# Changing a nanobody against a FeoA family protein

The target is a FeoA family protein from Thermodesulfobacteriota.

Target sequence: MKRMSLADLQRGKKYLITGYRETVSGYGDKLFKMGFVEGTPVQLAPVALKDPVVVEVRGSRIALRKNEAQLVYVKEVSDA

Starting nanobody, numbered sequentially like the target: QVQLQESGGGLVQPGGSLRLSCAASGRPNNANYMSWFRQAPGKEREFVAVASLNRDNTFYADSVQGRFTVSRDDAKNTVYLQMNSLKPEDTAVYYCAIVREDKNDKVKMYWGQGTQVTVSS

All structures and binding changes described here are computed predictions, not experimental observations.

## Arg55Tyr

What happens when an aromatic ring replaces Arg55 in the binder's CDR2 loop? Predicted binding is essentially unchanged. The arginine has no lasting contact with the target, and the tyrosine only grazes target Glu38, so this position seems peripheral. The starting design remains the current lead.

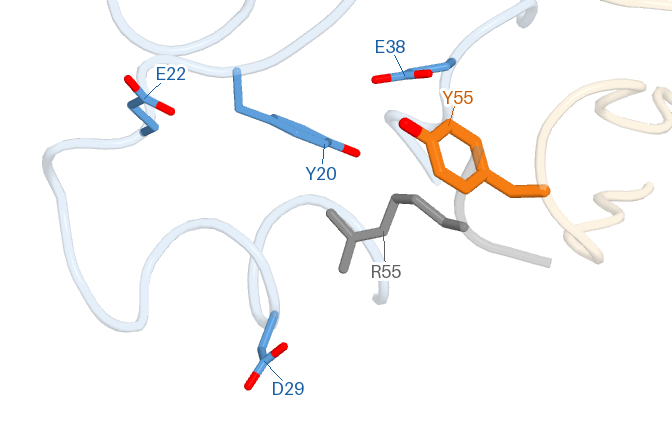
Arg55Tyr with target Tyr20, Glu22, Asp29 and Glu38, showing the old side chain in gray, the new one in orange and target residues in blue. The close-ups each come from a single predicted structure, whose polar contacts are dashed; the discussion ignores those that don't recur across predictions.

## Lys108Gln

Does it matter if CDR3's Lys108 becomes a neutral glutamine? The change is predicted to diminish binding. Lysine brushes target Ser78, and glutamine brushes Ser78 and Ala80. The cost may lie elsewhere in the loop: binder Asp102 loses its hydrogen bond to target Ser78, while binder Asp105 and Lys106 lose salt bridges to target Lys75 and Glu76, respectively. Lys108 stays.

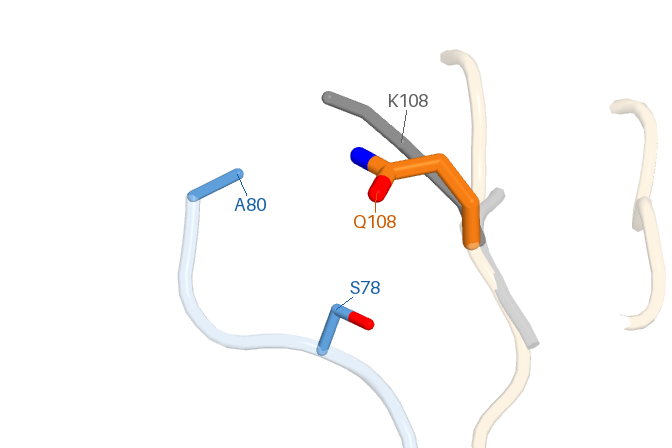
Lys108Gln beside target Ser78 and Ala80.

## Arg55Pro + Met109Arg

How does the binder fare with proline in CDR2 and arginine in CDR3? Together they are predicted to boost binding, and this variant becomes the current lead.

Position 55 still has no stable target contact. Met109 rests against target Leu16 and Val77, whereas arginine keeps Val77, forms a salt bridge with Asp79 and pairs its backbone with those of Ser78 and Ala80. Binder Tyr110 and Trp111 also reach the target, although salt bridges earlier in the loop are lost. Longer pairing along the target's strand plausibly outweighs arginine's proximity to the positive target Lys14, but neither change is tested alone.

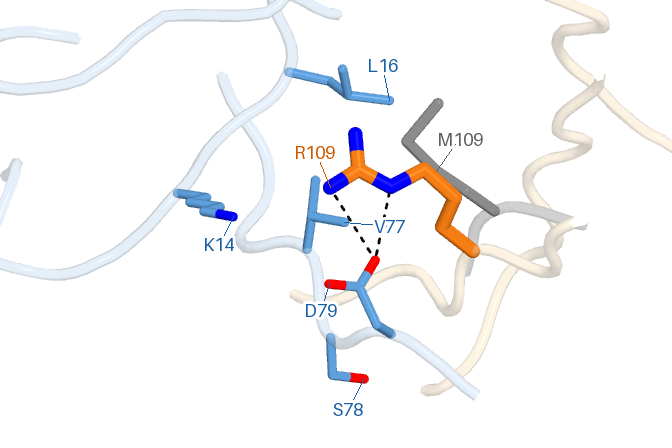
Met109Arg with target Lys14, Leu16, Val77, Ser78 and Asp79.

## Phe59Ser

What comes of trading CDR2's large Phe59 for a small serine? The trade is predicted to boost binding. Phenylalanine lies against target Gly35, Val37 and Arg58. Serine keeps only Val37 of these, but hydrogen-bonds to Thr40. Binder Phe47 now meets target Thr40 too, and binder Ser52 hydrogen-bonds to target Glu38. The smaller, polar side chain may let this face of the nanobody settle closer. Ser59 joins the current lead.

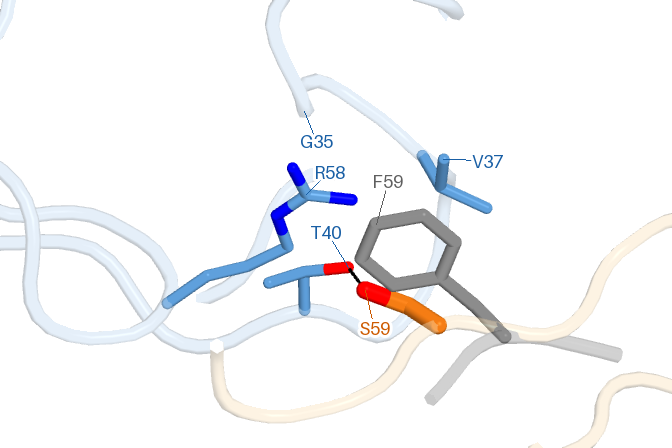
Phe59Ser among target Gly35, Val37, Thr40 and Arg58.

## Val107Leu

Does a longer hydrophobic side chain at CDR3 position 107 make a difference? Predicted binding holds about level. Both residues touch target Leu16, Lys75 and Val77 and make backbone hydrogen bonds with Glu76 and Ser78, so leucine appears to do the same job. Elsewhere, polar contacts are gained in CDR3, while binder Ser52 and Asn57 lose their hydrogen bonds to target Glu38. The current lead keeps valine.

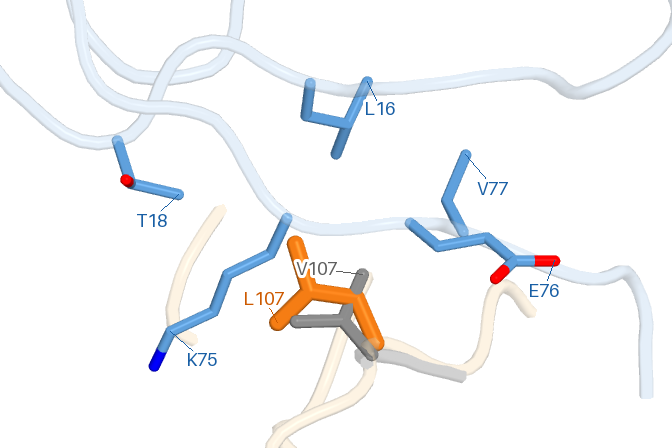
Val107Leu with target Leu16, Thr18, Lys75, Glu76 and Val77.

## Val99Gln + Lys108Tyr

What if CDR3 takes glutamine at 99 and tyrosine at 108? The pair has little predicted effect on binding. Glutamine leans on target Leu16 as valine does, while position 108 shifts its contact from target Ala80 to Ser78. Gains and losses around them may balance, and the two changes could also mask each other. Neither is kept.

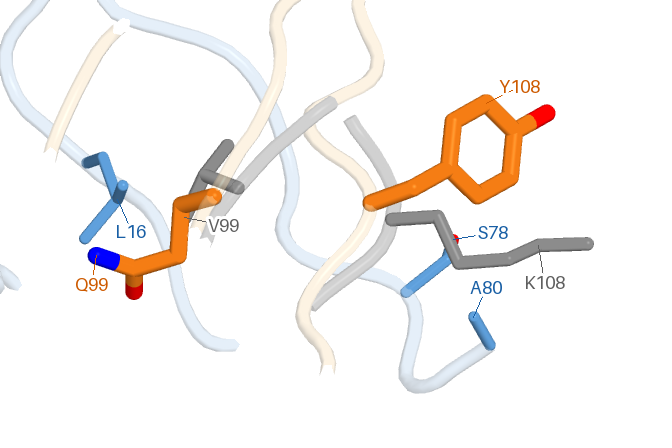
Val99Gln and Lys108Tyr near target Leu16, Ser78 and Ala80.

## Asp56Trp

How does a bulky tryptophan do in place of CDR2's Asp56? Binding is predicted to stay much the same. Aspartate only skims Phe32 in a target helix, and tryptophan finds no consistent partner, so its large surface goes unused. Binder Tyr33 and Ser52 lose hydrogen bonds to target Glu38, and binder Phe47 gains contact with target Arg58. Asp56 remains.

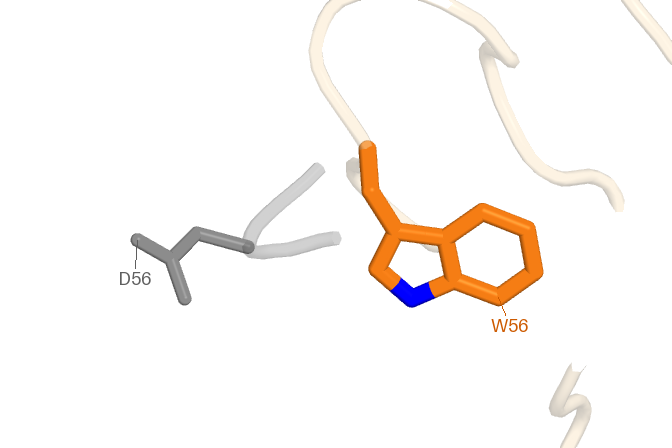
Asp56Trp, with the old binder laid onto the new pose and no target residue near enough to draw.

## Asp105Thr

Does CDR3 need the negative charge of Asp105? Threonine leaves predicted binding about where it was. A contact with target Met4 disappears, but the backbone hydrogen bond to target Glu76 survives. This position probably contributes mainly through its backbone, which threonine supplies equally well. The current lead is unchanged.

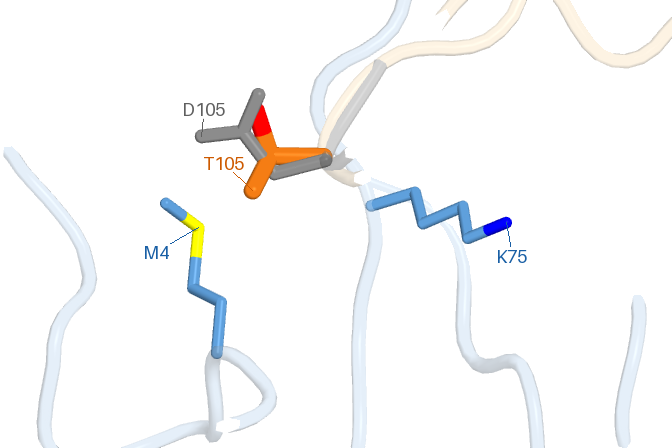
Asp105Thr near target Met4 and Lys75.

## Ser59Phe + Asn104Tyr

What follows if phenylalanine returns to position 59 while CDR3's Asn104 becomes tyrosine? The combination is predicted to diminish binding. Asparagine only brushes target Lys75, whereas tyrosine touches target Met1 and hydrogen-bonds to its backbone. Phe59 contacts target Val37, Thr40 and Arg58 but cannot make serine's hydrogen bond. Binder Ser52 also loses target Glu38, and binder Phe37 loses target Pro41.

This agrees with the earlier preference for serine, though the tyrosine's share is unknown. Both changes are dropped.

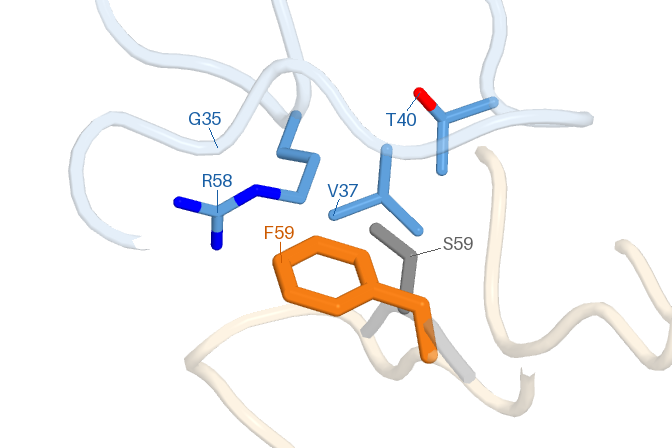
Ser59Phe with target Gly35, Val37, Thr40 and Arg58.

## Lys108Asp

What does reversing the charge at position 108 do? It is predicted to boost binding, and Asp108 enters the current lead. Lysine rests on target Ala80, while aspartate only grazes Ser78 and Ala80. Elsewhere, binder Glu101 gains contact with target Thr18 and Lys75, and binder Phe47 with target Arg58, although binder Tyr33 loses its hydrogen bond to target Glu38.

The residue's own contacts do not explain the gain. Nor does simply removing a positive charge, since glutamine did worse in the starting design. An indirect effect on the loop is possible.

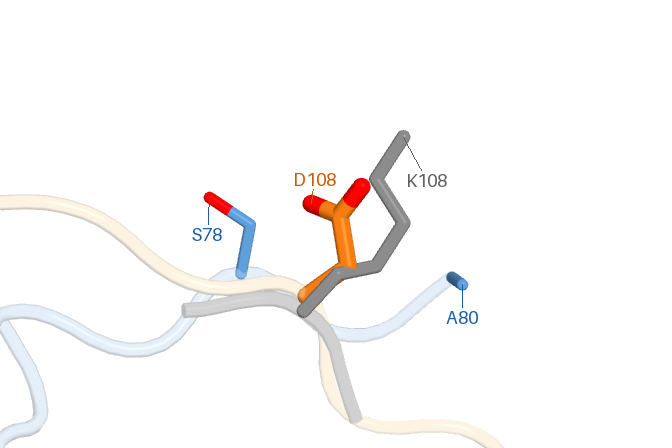
Lys108Asp beside target Ser78 and Ala80.

## Tyr33Leu

Can leucine stand in for Tyr33 in CDR1? The swap is predicted to diminish binding. Both side chains lie against target Glu38 and Gly39, but with leucine, binder Phe47 loses target Thr40 and Arg58, and binder Ser52 loses its hydrogen bond to Glu38. Glycine leaves the target's backbone exposed, and a flat ring may cover it better than a branched chain. Tyr33 is retained.

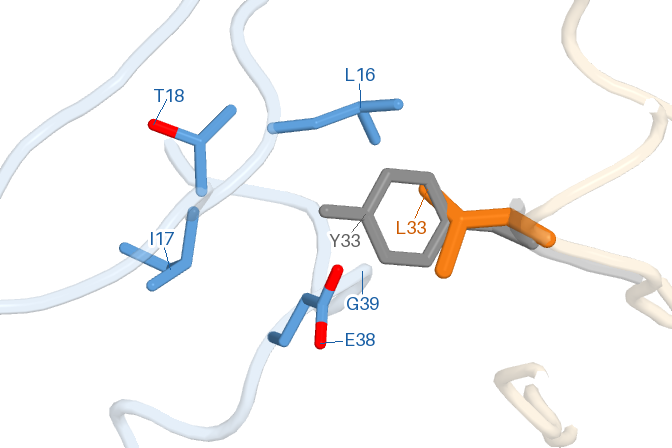
Tyr33Leu with target Leu16, Ile17, Thr18, Glu38 and Gly39.

## Asp105Tyr + Val107Asn

How does CDR3 respond to tyrosine at 105 and asparagine at 107? Predicted binding is sharply diminished, and the variant is set aside. In the current lead, both positions pair with the backbone of the target's strand, and Val107 also touches target Val77. The variant cannot be placed reliably on the target, so its contacts are unknown. A polar asparagine may suit that greasy spot poorly, or tyrosine may crowd the loop, but the two effects cannot be separated.

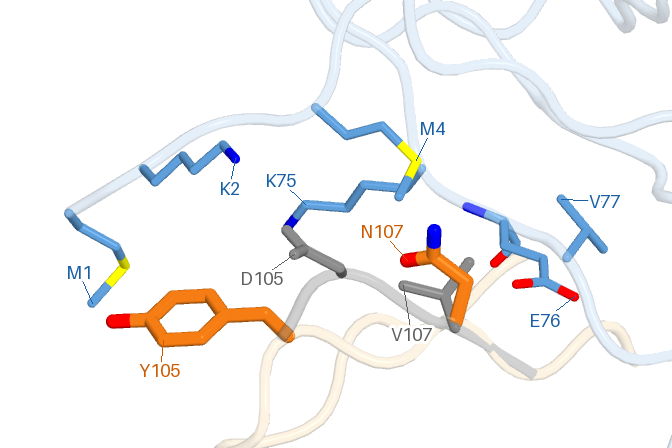
Asp105Tyr + Val107Asn laid onto the earlier design's pose, with target Met1, Lys2, Met4, Lys75, Glu76 and Val77.

## Asp102Leu + Arg109Leu

What if leucines replace these two charged CDR3 residues? The pair is predicted to diminish binding greatly. Position 102 exchanges a hydrogen bond involving the backbone, made with target Lys75, for a glancing contact with Ser78. Leu109 still touches target Val77 but loses the salt bridge to Asp79 and the backbone pairing with Ser78 and Ala80. Binder Ser52 and Asn57 also lose hydrogen bonds to target Glu38.

Escaping the like charge of target Lys14 apparently does not make up for these losses, though either change could be responsible. Neither is carried forward.

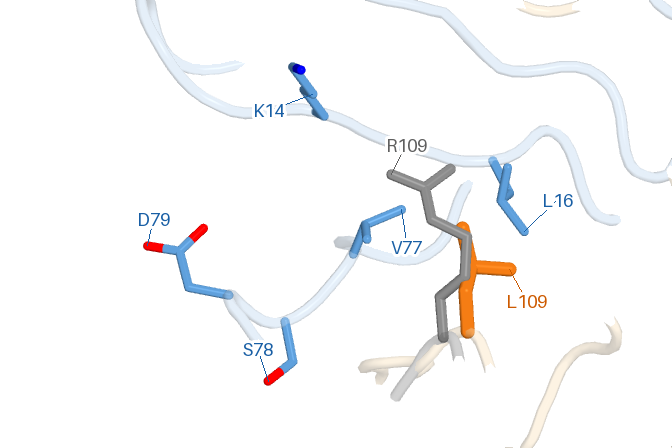
Arg109Leu with target Lys14, Leu16, Val77, Ser78 and Asp79.

## Tyr33Met

How does flexible methionine perform at position 33? A large drop in binding is predicted. Methionine reaches target Glu38 and Gly39 as tyrosine does, yet binder Ser52 loses Glu38 and binder Phe47 loses target Arg58. Taken with the leucine result, this suggests that hydrophobic contact alone is not enough, and that tyrosine's ring or hydroxyl helps seat the surrounding residues. The current lead keeps Tyr33.

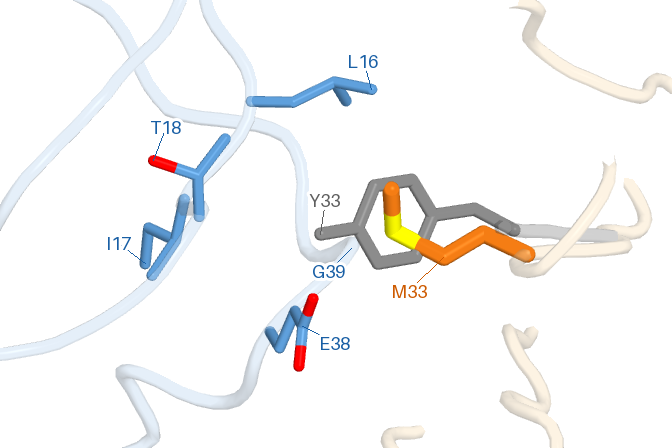
Tyr33Met with target Leu16, Ile17, Thr18, Glu38 and Gly39.

## Val50Ile

What does one extra carbon do at CDR2's Val50? Isoleucine is predicted to diminish binding markedly, so valine stays. Both sit against target Gly39. Binder Tyr33 regains its hydrogen bond to target Glu38, but binder Ser52 and Asn57 lose theirs. The added bulk may hold CDR2 away from the surface. Those lost bonds cannot be the whole explanation, because Val107Leu loses them with little predicted effect.

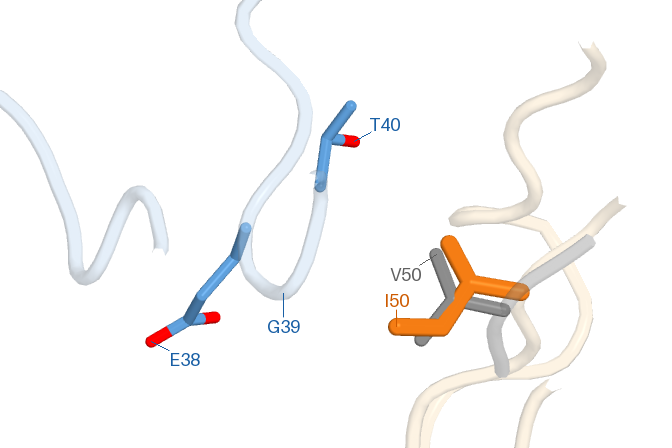
Val50Ile against target Glu38, Gly39 and Thr40.

## Val99Pro

What happens with proline at position 99, near the start of CDR3? Binding is predicted to fall steeply, and the change is not kept. Valine contacts target Leu16, but the proline variant has no dependable bound arrangement to compare. Glutamine was tolerated here alongside Lys108Tyr, which points to the backbone as a likely cause: proline restricts its shape and lacks the amide hydrogen, and so may distort the base of the loop.

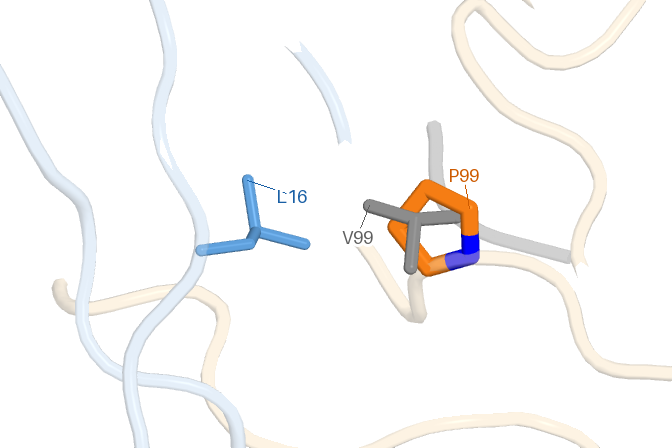
Val99Pro laid onto the earlier design's pose, beside target Leu16.

## What this target wants from a binder

The best design carries Arg55Pro + Phe59Ser + Lys108Asp + Met109Arg. It is predicted to bind far better than the starting nanobody, with a confidently modelled interface.

Final sequence: QVQLQESGGGLVQPGGSLRLSCAASGRPNNANYMSWFRQAPGKEREFVAVASLNPDNTSYADSVQGRFTVSRDDAKNTVYLQMNSLKPEDTAVYYCAIVREDKNDKVDRYWGQGTQVTVSS

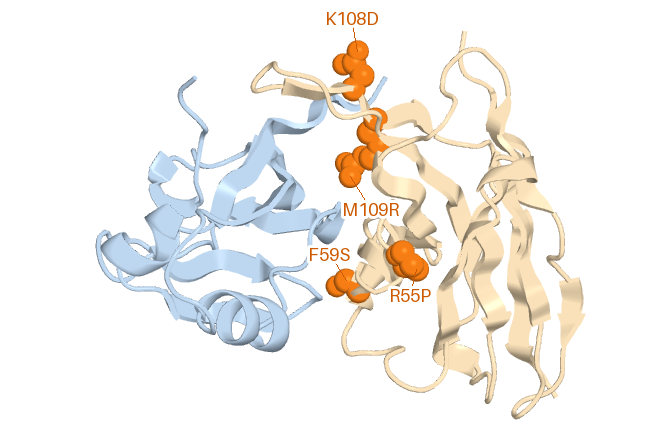
The final complex, with the target in pale blue, the binder in pale orange and side chains that differ from the start as orange spheres.

The predictions favor a CDR3 that runs along target Lys75 to Ala80, pairing backbone to backbone through binder positions 105, 107 and 109. The favored design has a hydrophobic residue at 107 against target Val77, with valine and leucine performing alike, and Val99 against target Leu16. Complementary charges flank this stretch: binder Glu101 meets target Lys75, and binder Arg109 meets target Asp79. Aspartate is preferred at 108, for reasons its contacts leave unclear.

Across target Val37 to Pro41, the predictions favor a close fit. That means tyrosine at binder position 33, compact valine at 50 over target Gly39, and small, polar serine at 59 to hydrogen-bond with target Thr40. Binder Ser52 and Asn57 engage target Glu38. From the framework, Phe37 and Phe47 cover target Pro41, and Asp62 forms a salt bridge with target Arg58.

The predictions argue against leucine or methionine at 33, extra bulk at 50 or 59, glutamine at 108 and proline at 99, as well as the pairs Asp105Tyr + Val107Asn and Asp102Leu + Arg109Leu. Large aromatic residues at 55 or 56, which hardly reach the target, bring no predicted benefit.